# Mutating a minibinder against sulfide dehydrogenase

The target is sulfide dehydrogenase from Gammaproteobacteria.

Target sequence: MRMIFTLAACAGLMSGPILADELFNQGKDVFQQLAQPSCSICHTLNDAGSSGEIGPKLDDLKPTAEQVANAVTGGVGIMPAFEETLSAEQIKAVAHYVSTASRQ

Starting binder sequence: VRRYRDLQLGIIVLGRLQVEGSPEAEEIFRELAEAVKDAVDNPDLYEDFLRTFERLEREHPEIFAKRLP

Folding the sequences together gives this model.
């Protein structure tokens, strides 16, 4: 196999441990999987691969973690409240994830 | 208000459809999601949402009932 990719260049770009944010990963899981209904149904967030258009596009809105936590906890308009179905830790995680991922 | 409750119900059903994941559920999801979005964007389209919701519920009662398998 002469396909020895020039691996040296890729290592510096991967910076894996610095990108591995456990709260971020937990929040992504909440966003995609654990919230019911899933956040992806209503919201577009490119990092999550979601394309929902019922609610605001989070990549454009760029909400703060506090704004996300408040909305997820108590709901806003047609957005349902999640405080009875998500733990405080899960709400903190998804708030961190959305605020971070929307600013990438 | 009552309009928020009906639209929230539509969103809950969208969640059930996403979990179901069948090709039939995906088609229903797209139609219902568009109806919800249109009604959110324009209150004059709320009755169109209600007609769509009632039709889909009538055509697919197992999906709209309580739990998806």
């Amino acid at each position: 196999m002469r396909m020895i990719f020039t691996l040296a260049a890729c290592a510096g770009l991967m910076s894996g441990p610095i990108l591995a944010d456990e709260l971020f990963n937990q929040g992504k899981d909440v966003f995609q999987q654990l919230a019911q209904p899933s956040c992806s149904i209503c919201h577009t967030l490119n990092d999550a691969g979601s394309s929902g258009e019922i609610g605001p596009k989070l990549d454009d809105l760029k909400p703060t973690a506090e704004q996300v936590a408040n909305a997820v906890t108590g709901g806003v308009g047609i957005m349902p409240a999640f405080e009875e179905t998500l733990s405080a830790e899960q709400i903190k995680a998804v708030a961190h994830y959305v605020s971070t991922a929307s600013r990438q | 208000v009552r309009r928020y409750r009906d639209l929230q119900l539509g969103i809950i059903v969208l969640g059930r459809l996403q979990v179901e994941g069948s090709p039939e559920a995906e088609e229903i999801f797209r139609e219902l999601a568009e109806a919800v979005k249109d009604a959110v964007d324009n209150p004059d389209l709320y009755e169109d949402f209600l007609r769509t919701f009632e039709r889909l519920e009538r055509e697919h009662p197992e999906i709209f009932a309580k739990r998806l398998p």

Every structure and binding outcome described here is a computational prediction, not a measurement.

Candidate 1. The starting binder is the first parent, meaning the best design so far, and it receives L14W/F29I. Its L14, on helix 1, and F29, on helix 2, both rest against target I41. The takeaway for L14W/F29I is that predicted binding deteriorates. The candidate cannot be placed reliably on the target, so its contacts are unknown. Enlarging one side chain while shrinking the other may spoil their shared fit around the target's isoleucine.

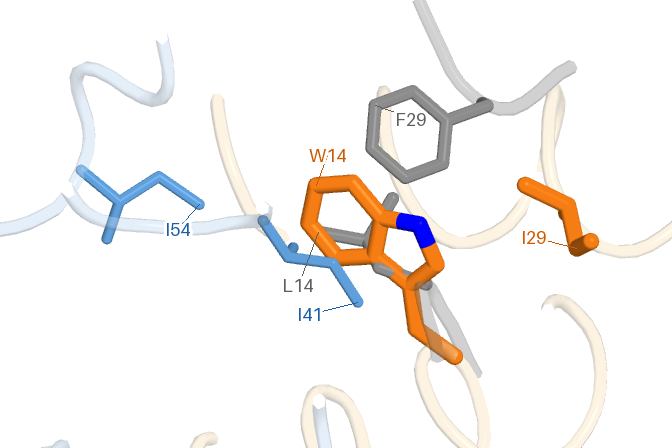
L14W/F29I is shown near target I41 and I54, with old side chains in gray, new ones in orange and target residues in blue. Here and below, any dashes link polar atoms that lie close in one sampled model; a bond that most other predictions lack is treated as absent in the text.

Candidate 2. The mutations are I11R/F29I. Binder I11, on helix 1, lies against target P37, C42 and I78, while binder F29 meets target I41. Next to the parent, this variant is predicted to bind far worse. No dependable bound structure emerges. Burying a charged arginine among nonpolar groups is probably costly, although F29I may share the blame.

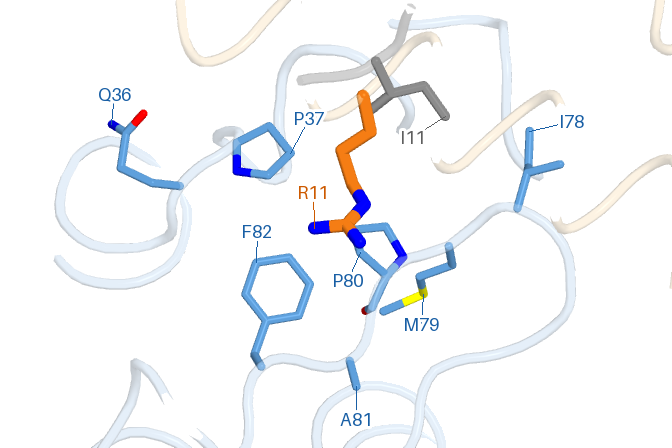
I11R is shown with the variant laid onto the parent's pose, near target P37, I78, M79 and P80.

Candidate 3. In G15F/Q18H/A33S, the original G15 grazes target Q36, P37 and I41, binder Q18 leans on target I41, and binder A33 just reaches target I54. The calculations indicate that these mutations disfavor complex formation. The new arrangement is uncertain. Glycine lets a helix approach a surface closely, so crowding by phenylalanine is one possible cause.

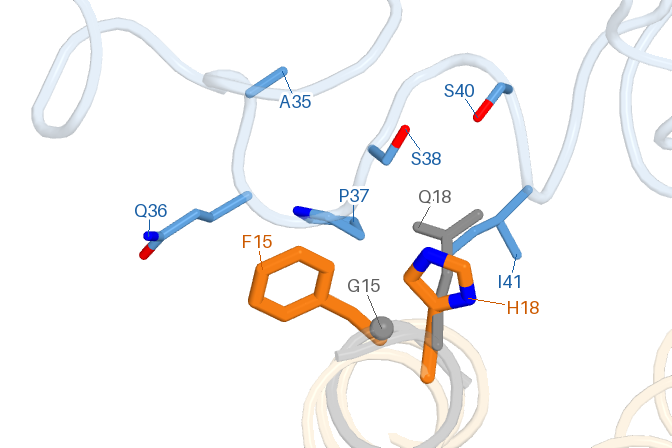
G15F/Q18H is shown with target Q36, P37, S40 and I41.

Candidate 4. D41Y changes a helix 2 aspartate that has no consistent contact with the target. The variant's predicted grip is tighter than before, and it becomes the parent. Binder Y41 lies against target I54 and hydrogen bonds to its backbone, while binder K37 gains a salt bridge with target E53. Tyrosine seems to suit this loop because it offers both a ring for packing and a hydroxyl for bonding. Removing the aspartate's negative charge may also free the lysine to pair with the target.

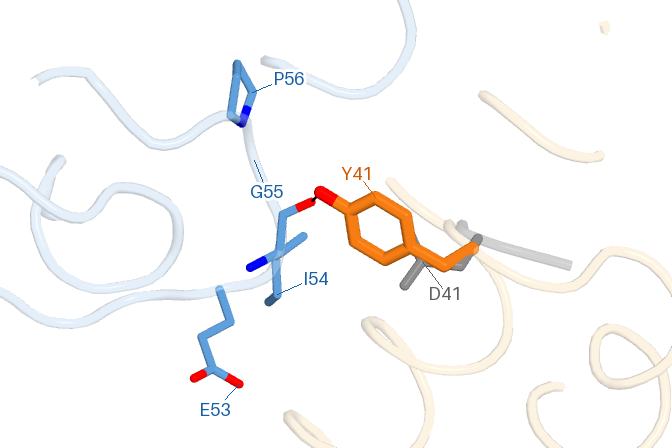
D41Y is shown beside target E53, I54, G55 and P56.

Candidate 5. V19H/K37N/Y41F replaces the valine that brushes target Q36, the lysine paired with target E53 and the tyrosine bonded to target I54. In the predictions, this variant looks like a far worse binder than the parent. Its contacts cannot be assigned, but chemistry suggests a reason: asparagine cannot form a salt bridge, and phenylalanine lacks tyrosine's hydrogen-bonding hydroxyl.

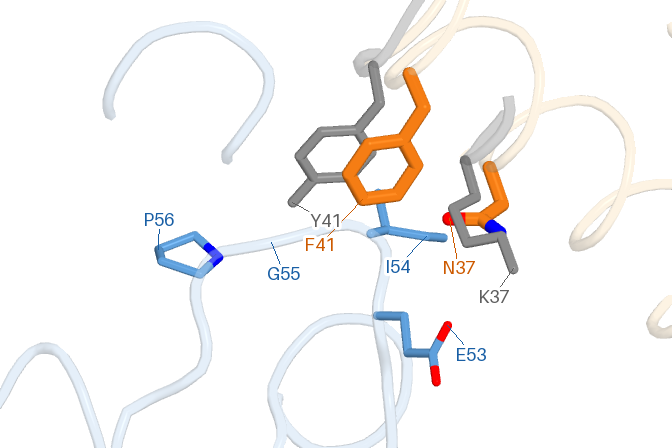
K37N/Y41F is shown along the target loop from E53 to P56.

Candidate 6. V19T/K37F alters binder V19, at the edge of target Q36, and binder K37, which packs and pairs with target E53. Computed binding strength seems lower than for the parent. There is no trustworthy pose to inspect, though the missing positive charge is a plausible cause. The drop is milder than in candidate 5, perhaps because binder Y41 remains, but the other substitutions differ too.

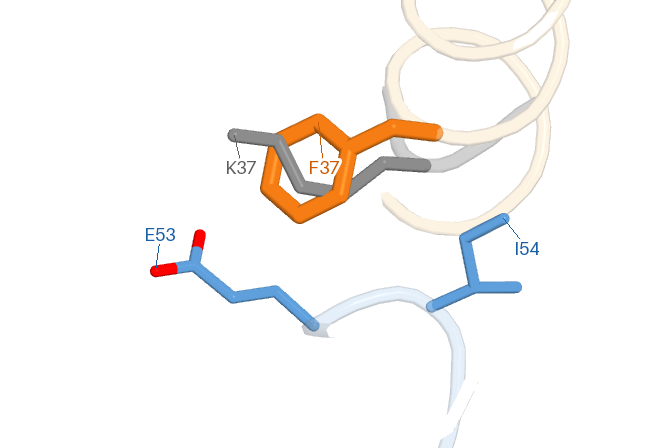
K37F is shown with target E53 and I54.

Candidate 7. V1Q/Y4R changes the binder's N-terminal end. V1 sits in a loop with no lasting target contact, and Y4, on helix 1, rests on target G77 and I78. The takeaway here is that predicted binding improves greatly, so both mutations join D41Y in the parent. Binder Q1 still has no regular partner, and R4 touches the same residues the tyrosine did, so the contacts do not explain the gain. A flexible polar side chain may fit this loop better than a ring, but neither mutation is tested alone.

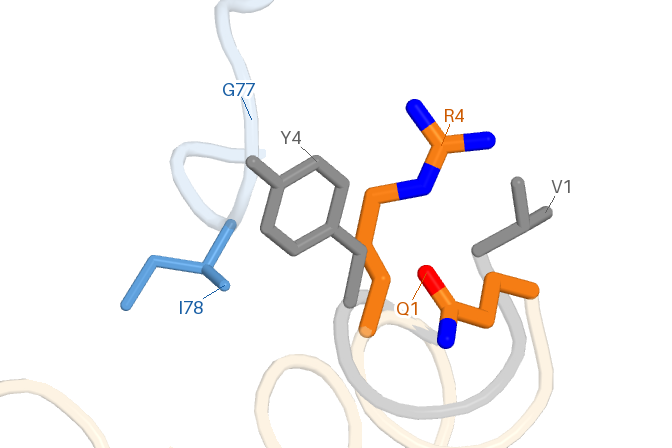
V1Q/Y4R is shown with target G77 and I78.

Candidate 8. The mutations are Q8Y/I11M/Y41W. Binder Q8, on helix 1, hydrogen bonds to the target's G77 backbone and touches its I78. Binder I11 meets target P37, C42 and I78, and binder Y41 holds target I54. Compared with the parent, the variant is expected to bind much worse. Y8 trades the glutamine's contacts for packing on target P80, and M11 loses target P37. W41 bonds to the backbone of target E53 and I54 but stops packing on the latter, which binder K37 now touches. The new interactions apparently fail to repay the lost ones.

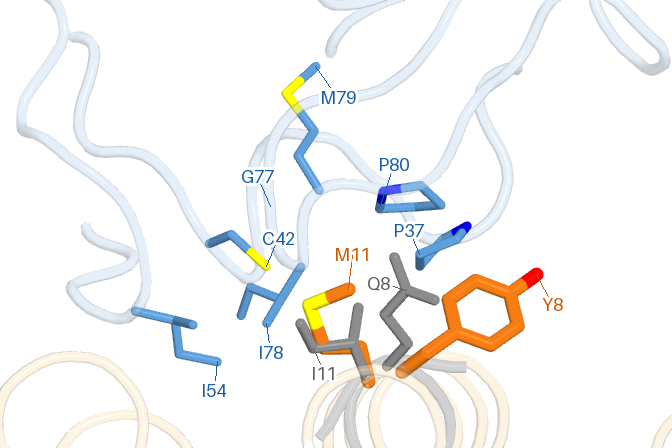
Q8Y/I11M is shown among target P37, C42, G77, I78 and P80.

Candidate 9. Q8W/K37Y puts aromatic rings in place of the glutamine that engages target G77 and I78 and the lysine that pairs with target E53. The calculations indicate that this strongly disfavors complex formation. The binder finds no convincing position. A reasonable inference is that it suffers from giving up a polar anchor on both contacting helices at once.

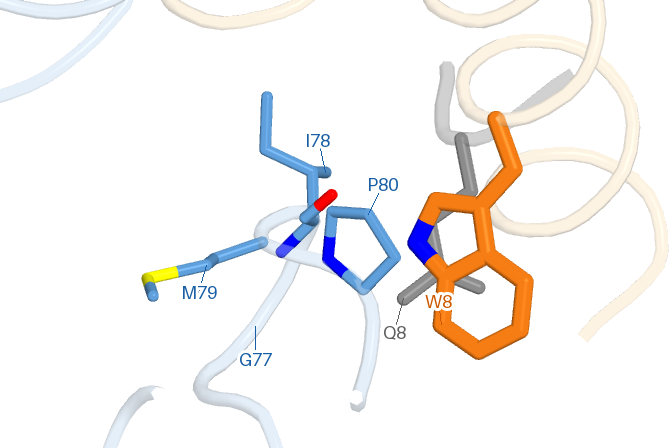
Q8W is shown beside target G77, I78, M79 and P80.

Candidate 10. Q8M/L14Y/Q18F runs along helix 1, where Q8 meets target G77 and I78, and binder L14 and Q18 both touch target I41. The modelled grip on the target is much looser than before. The bound geometry is unresolved. Methionine cannot reproduce glutamine's hydrogen bond, and the added rings may crowd target I41, but these effects cannot be separated.

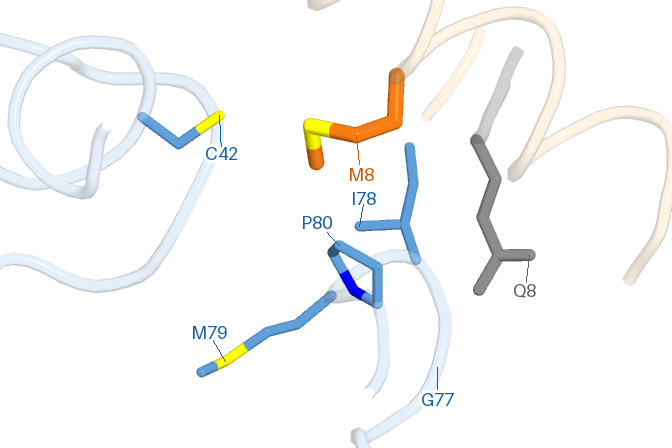
Q8M is shown with target C42 and the loop from G77 to P80.

Candidate 11. Q8Y is now made alone, replacing the side chain that bonds to the target's G77 backbone and leans on its I78. As modelled, the variant looks like a far poorer binder than the parent. Y8 again touches target P80 instead, and binder R4 loses its contact with target I78. This mutation is therefore enough by itself for a large loss, probably because the rigid ring cannot sit where the slender amide does and also disturbs its neighbor one helical turn away.

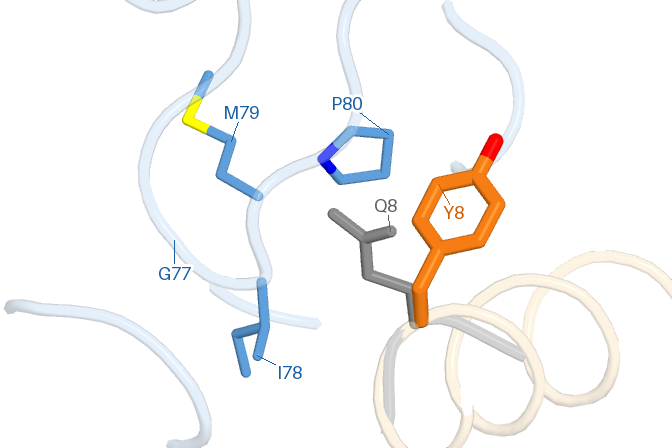
Q8Y is shown next to target G77, I78, M79 and P80.

Candidate 12. I11F/R16L/K37Y changes the isoleucine nestled against target P37, C42 and I78, a helix 1 arginine that skims target Q36, and the lysine paired with target E53. Predicted binding strength seems far below the parent's. No reliable complex is available to show why. Phenylalanine may be too bulky for the isoleucine's place, and tyrosine has no charge to sustain the salt bridge.

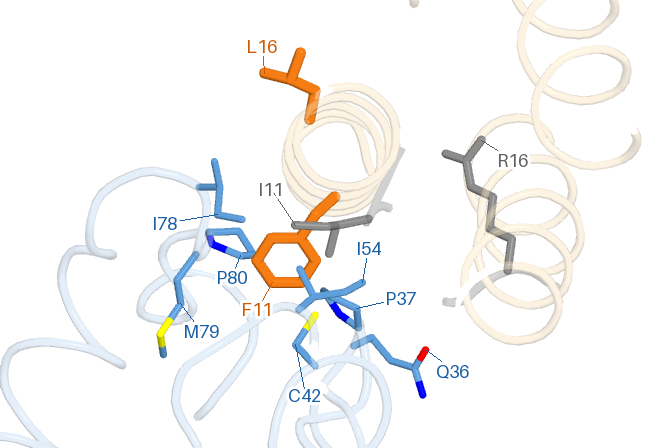
I11F/R16L is shown with target Q36, P37, C42 and I78.

Candidate 13. Q8S puts a short polar side chain where glutamine bonds to target G77 and packs against target I78. The takeaway for Q8S is that computed binding deteriorates, though less than with Q8Y. Serine hydrogen bonds to the backbone of target I78 but keeps neither original contact. Being polar thus appears insufficient: glutamine's length probably matters both for reaching its partner and for packing along the way.

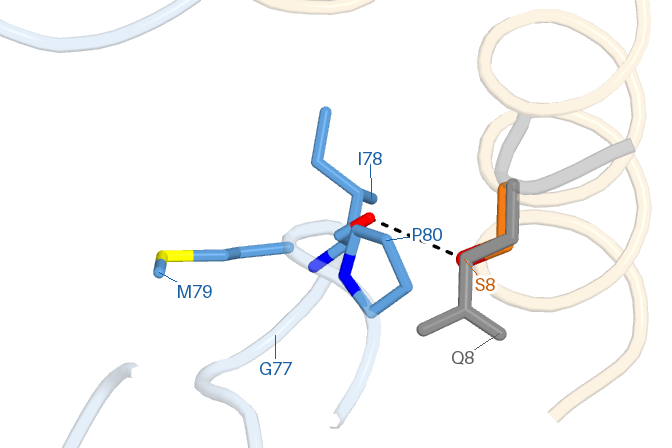
Q8S is shown along the target loop from G77 to P80.

Candidate 14. Q8L/V36F replaces the glutamine at target G77 and I78, together with a helix 2 valine that rests on target I54. Next to the parent, the variant is predicted to bind far worse. Its placement is too uncertain to yield contacts. Leucine is close to glutamine in size but has no hydrogen-bonding group, which fits the other results at position 8. Extra bulk at binder position 36 may also contribute.

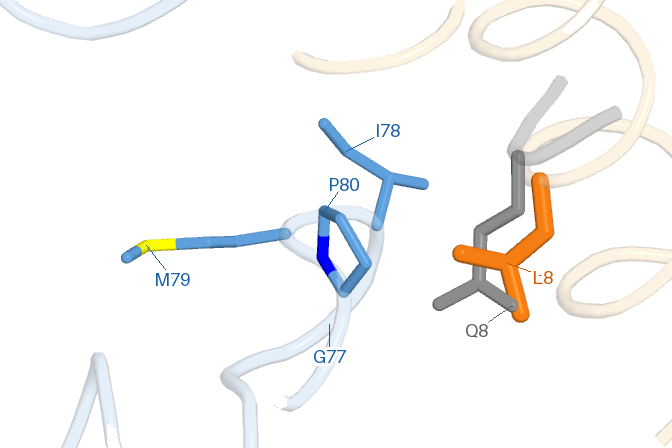
Q8L is shown with target G77, I78, M79 and P80.

Candidate 15. R4Q/R16Q/R67V replaces three binder arginines. The first lies on target G77 and I78, the second grazes target Q36, and the third, on helix 4, has no persistent target contact. The calculations indicate that this set favors complex formation, and all three mutations are carried forward. Binder Q4 keeps the packing and adds a hydrogen bond to the target's G77 backbone, while binder Q16 remains marginal and V67 uninvolved. That bond is the most visible explanation, although the other mutations and the reduced positive charge could also matter.

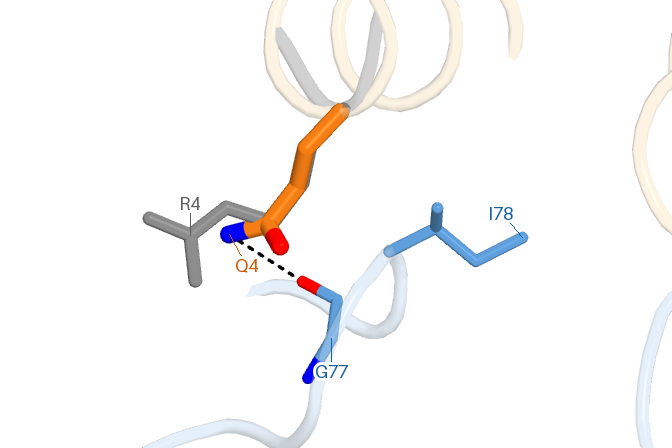
R4Q is shown beside target G77 and I78.

Candidate 16. The mutations are Q4M/V40L/Y41I. In the parent, Q4 engages target G77 and I78, binder V40 touches target I78, and binder Y41 packs and bonds with target I54. The variant's predicted grip is far looser than before. Binder M4 keeps the packing without the hydrogen bond, and binder L40 reaches target I54 as well as I78, but the binder's new I41 makes no stable contact. Added nonpolar contact seems a poor exchange for the backbone hydrogen bonds and the tyrosine's packing.

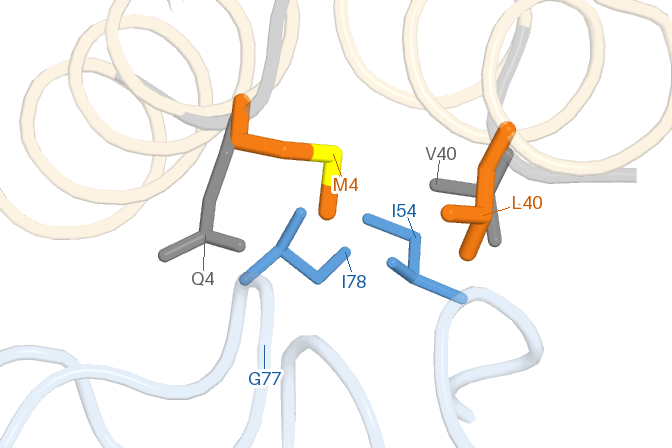
Q4M/V40L is shown with target I54, G77 and I78.

Candidate 17. K37W replaces a lysine that, in this parent, lies against target E53 and I54 and forms a salt bridge with the glutamate. By computation, the variant looks like a much worse binder than the parent. Tryptophan retains the packing and even hydrogen bonds to the backbone of target E53, but the salt bridge is gone. With no other mutation involved, this is the clearest suggestion that the charge matters, and it agrees with the candidates carrying asparagine, phenylalanine or tyrosine here.

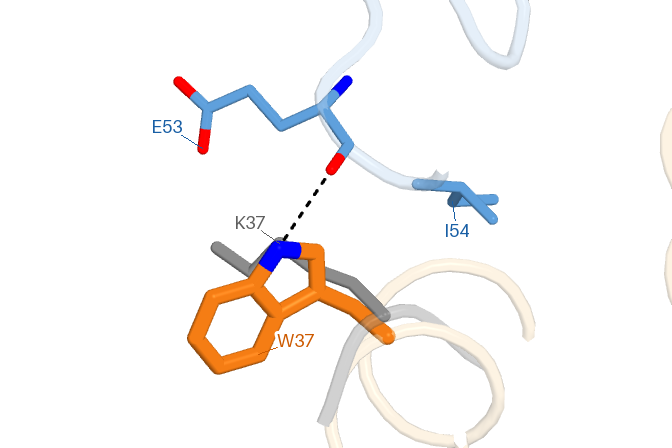
K37W is shown next to target E53 and I54.

Candidate 18. Q8V/I11M/Q18A changes the glutamine at target G77 and I78, the isoleucine at target P37, C42 and I78, and the glutamine at target I41. Expected binding strength seems far lower than for the parent. No clear binding mode emerges. Valine cannot supply the position 8 hydrogen bond, methionine may fit less snugly than isoleucine, and alanine offers little packing surface, so any of them could contribute.

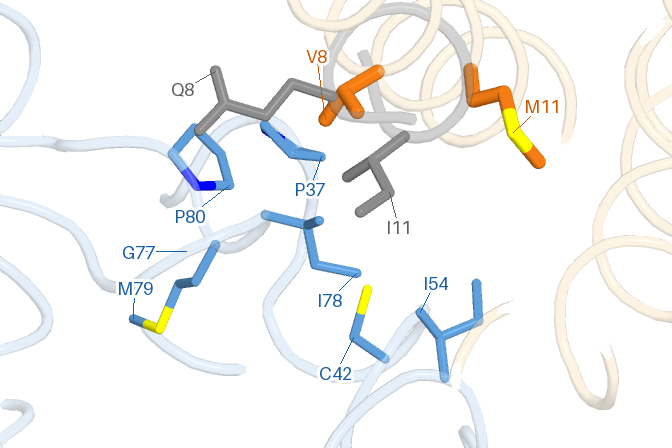
Q8V/I11M is shown with the variant laid onto the parent's pose, near target P37, C42, G77 and I78.

The best design overall is candidate 15, which carries V1Q/Y4Q/R16Q/D41Y/R67V relative to the start. It is predicted to bind far better than the starting binder, and its interface is modelled with confidence.

Final binder sequence: QRRQRDLQLGIIVLGQLQVEGSPEAEEIFRELAEAVKDAVYNPDLYEDFLRTFERLEREHPEIFAKVLP

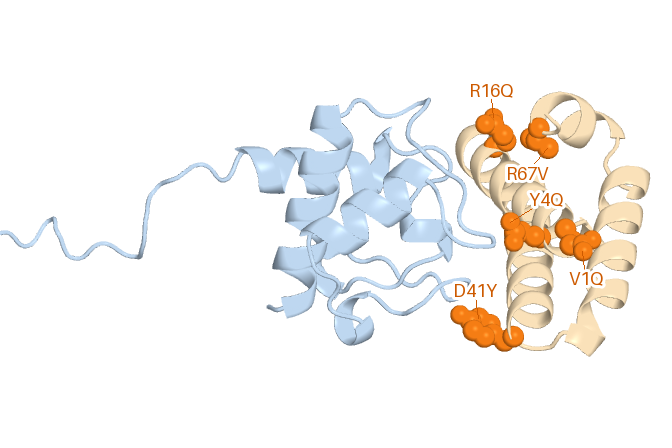
The whole final complex is shown with the target in pale blue, the binder in pale orange and the side chains that differ from the start as orange spheres.

The predictions favor a binder that covers the target's I41, I54 and I78 and hydrogen bonds to the backbone of its loops. On helix 1, that means glutamines at positions 4 and 8, each bonding to target G77 while lying against target I78. The evidence is firmer for position 8, where tyrosine and serine each lower predicted binding on their own. On helix 2, single mutations support lysine at 37, to pair with target E53, and tyrosine at 41, to pack against target I54 and bond to its backbone.

Around these anchors, the best design keeps its original packing. Binder L7 and V40 cover target I78, binder I11 fits against target P37, C42 and I78, and binder V36 meets target I54. Binder L14, Q18 and F29 gather around target I41, and the backbone of binder G15 bonds to target Q36. None of these positions is mutated alone, so their individual needs are less certain.

The predictions argue against trading the polar anchors for aromatic or aliphatic side chains, even when new contacts appear. More tentatively, they discourage a charge at binder position 11 and added bulk at 11, 14, 15 or 36. They favor a compact, mostly nonpolar center bordered by polar side chains long enough to reach the target's backbone and its E53.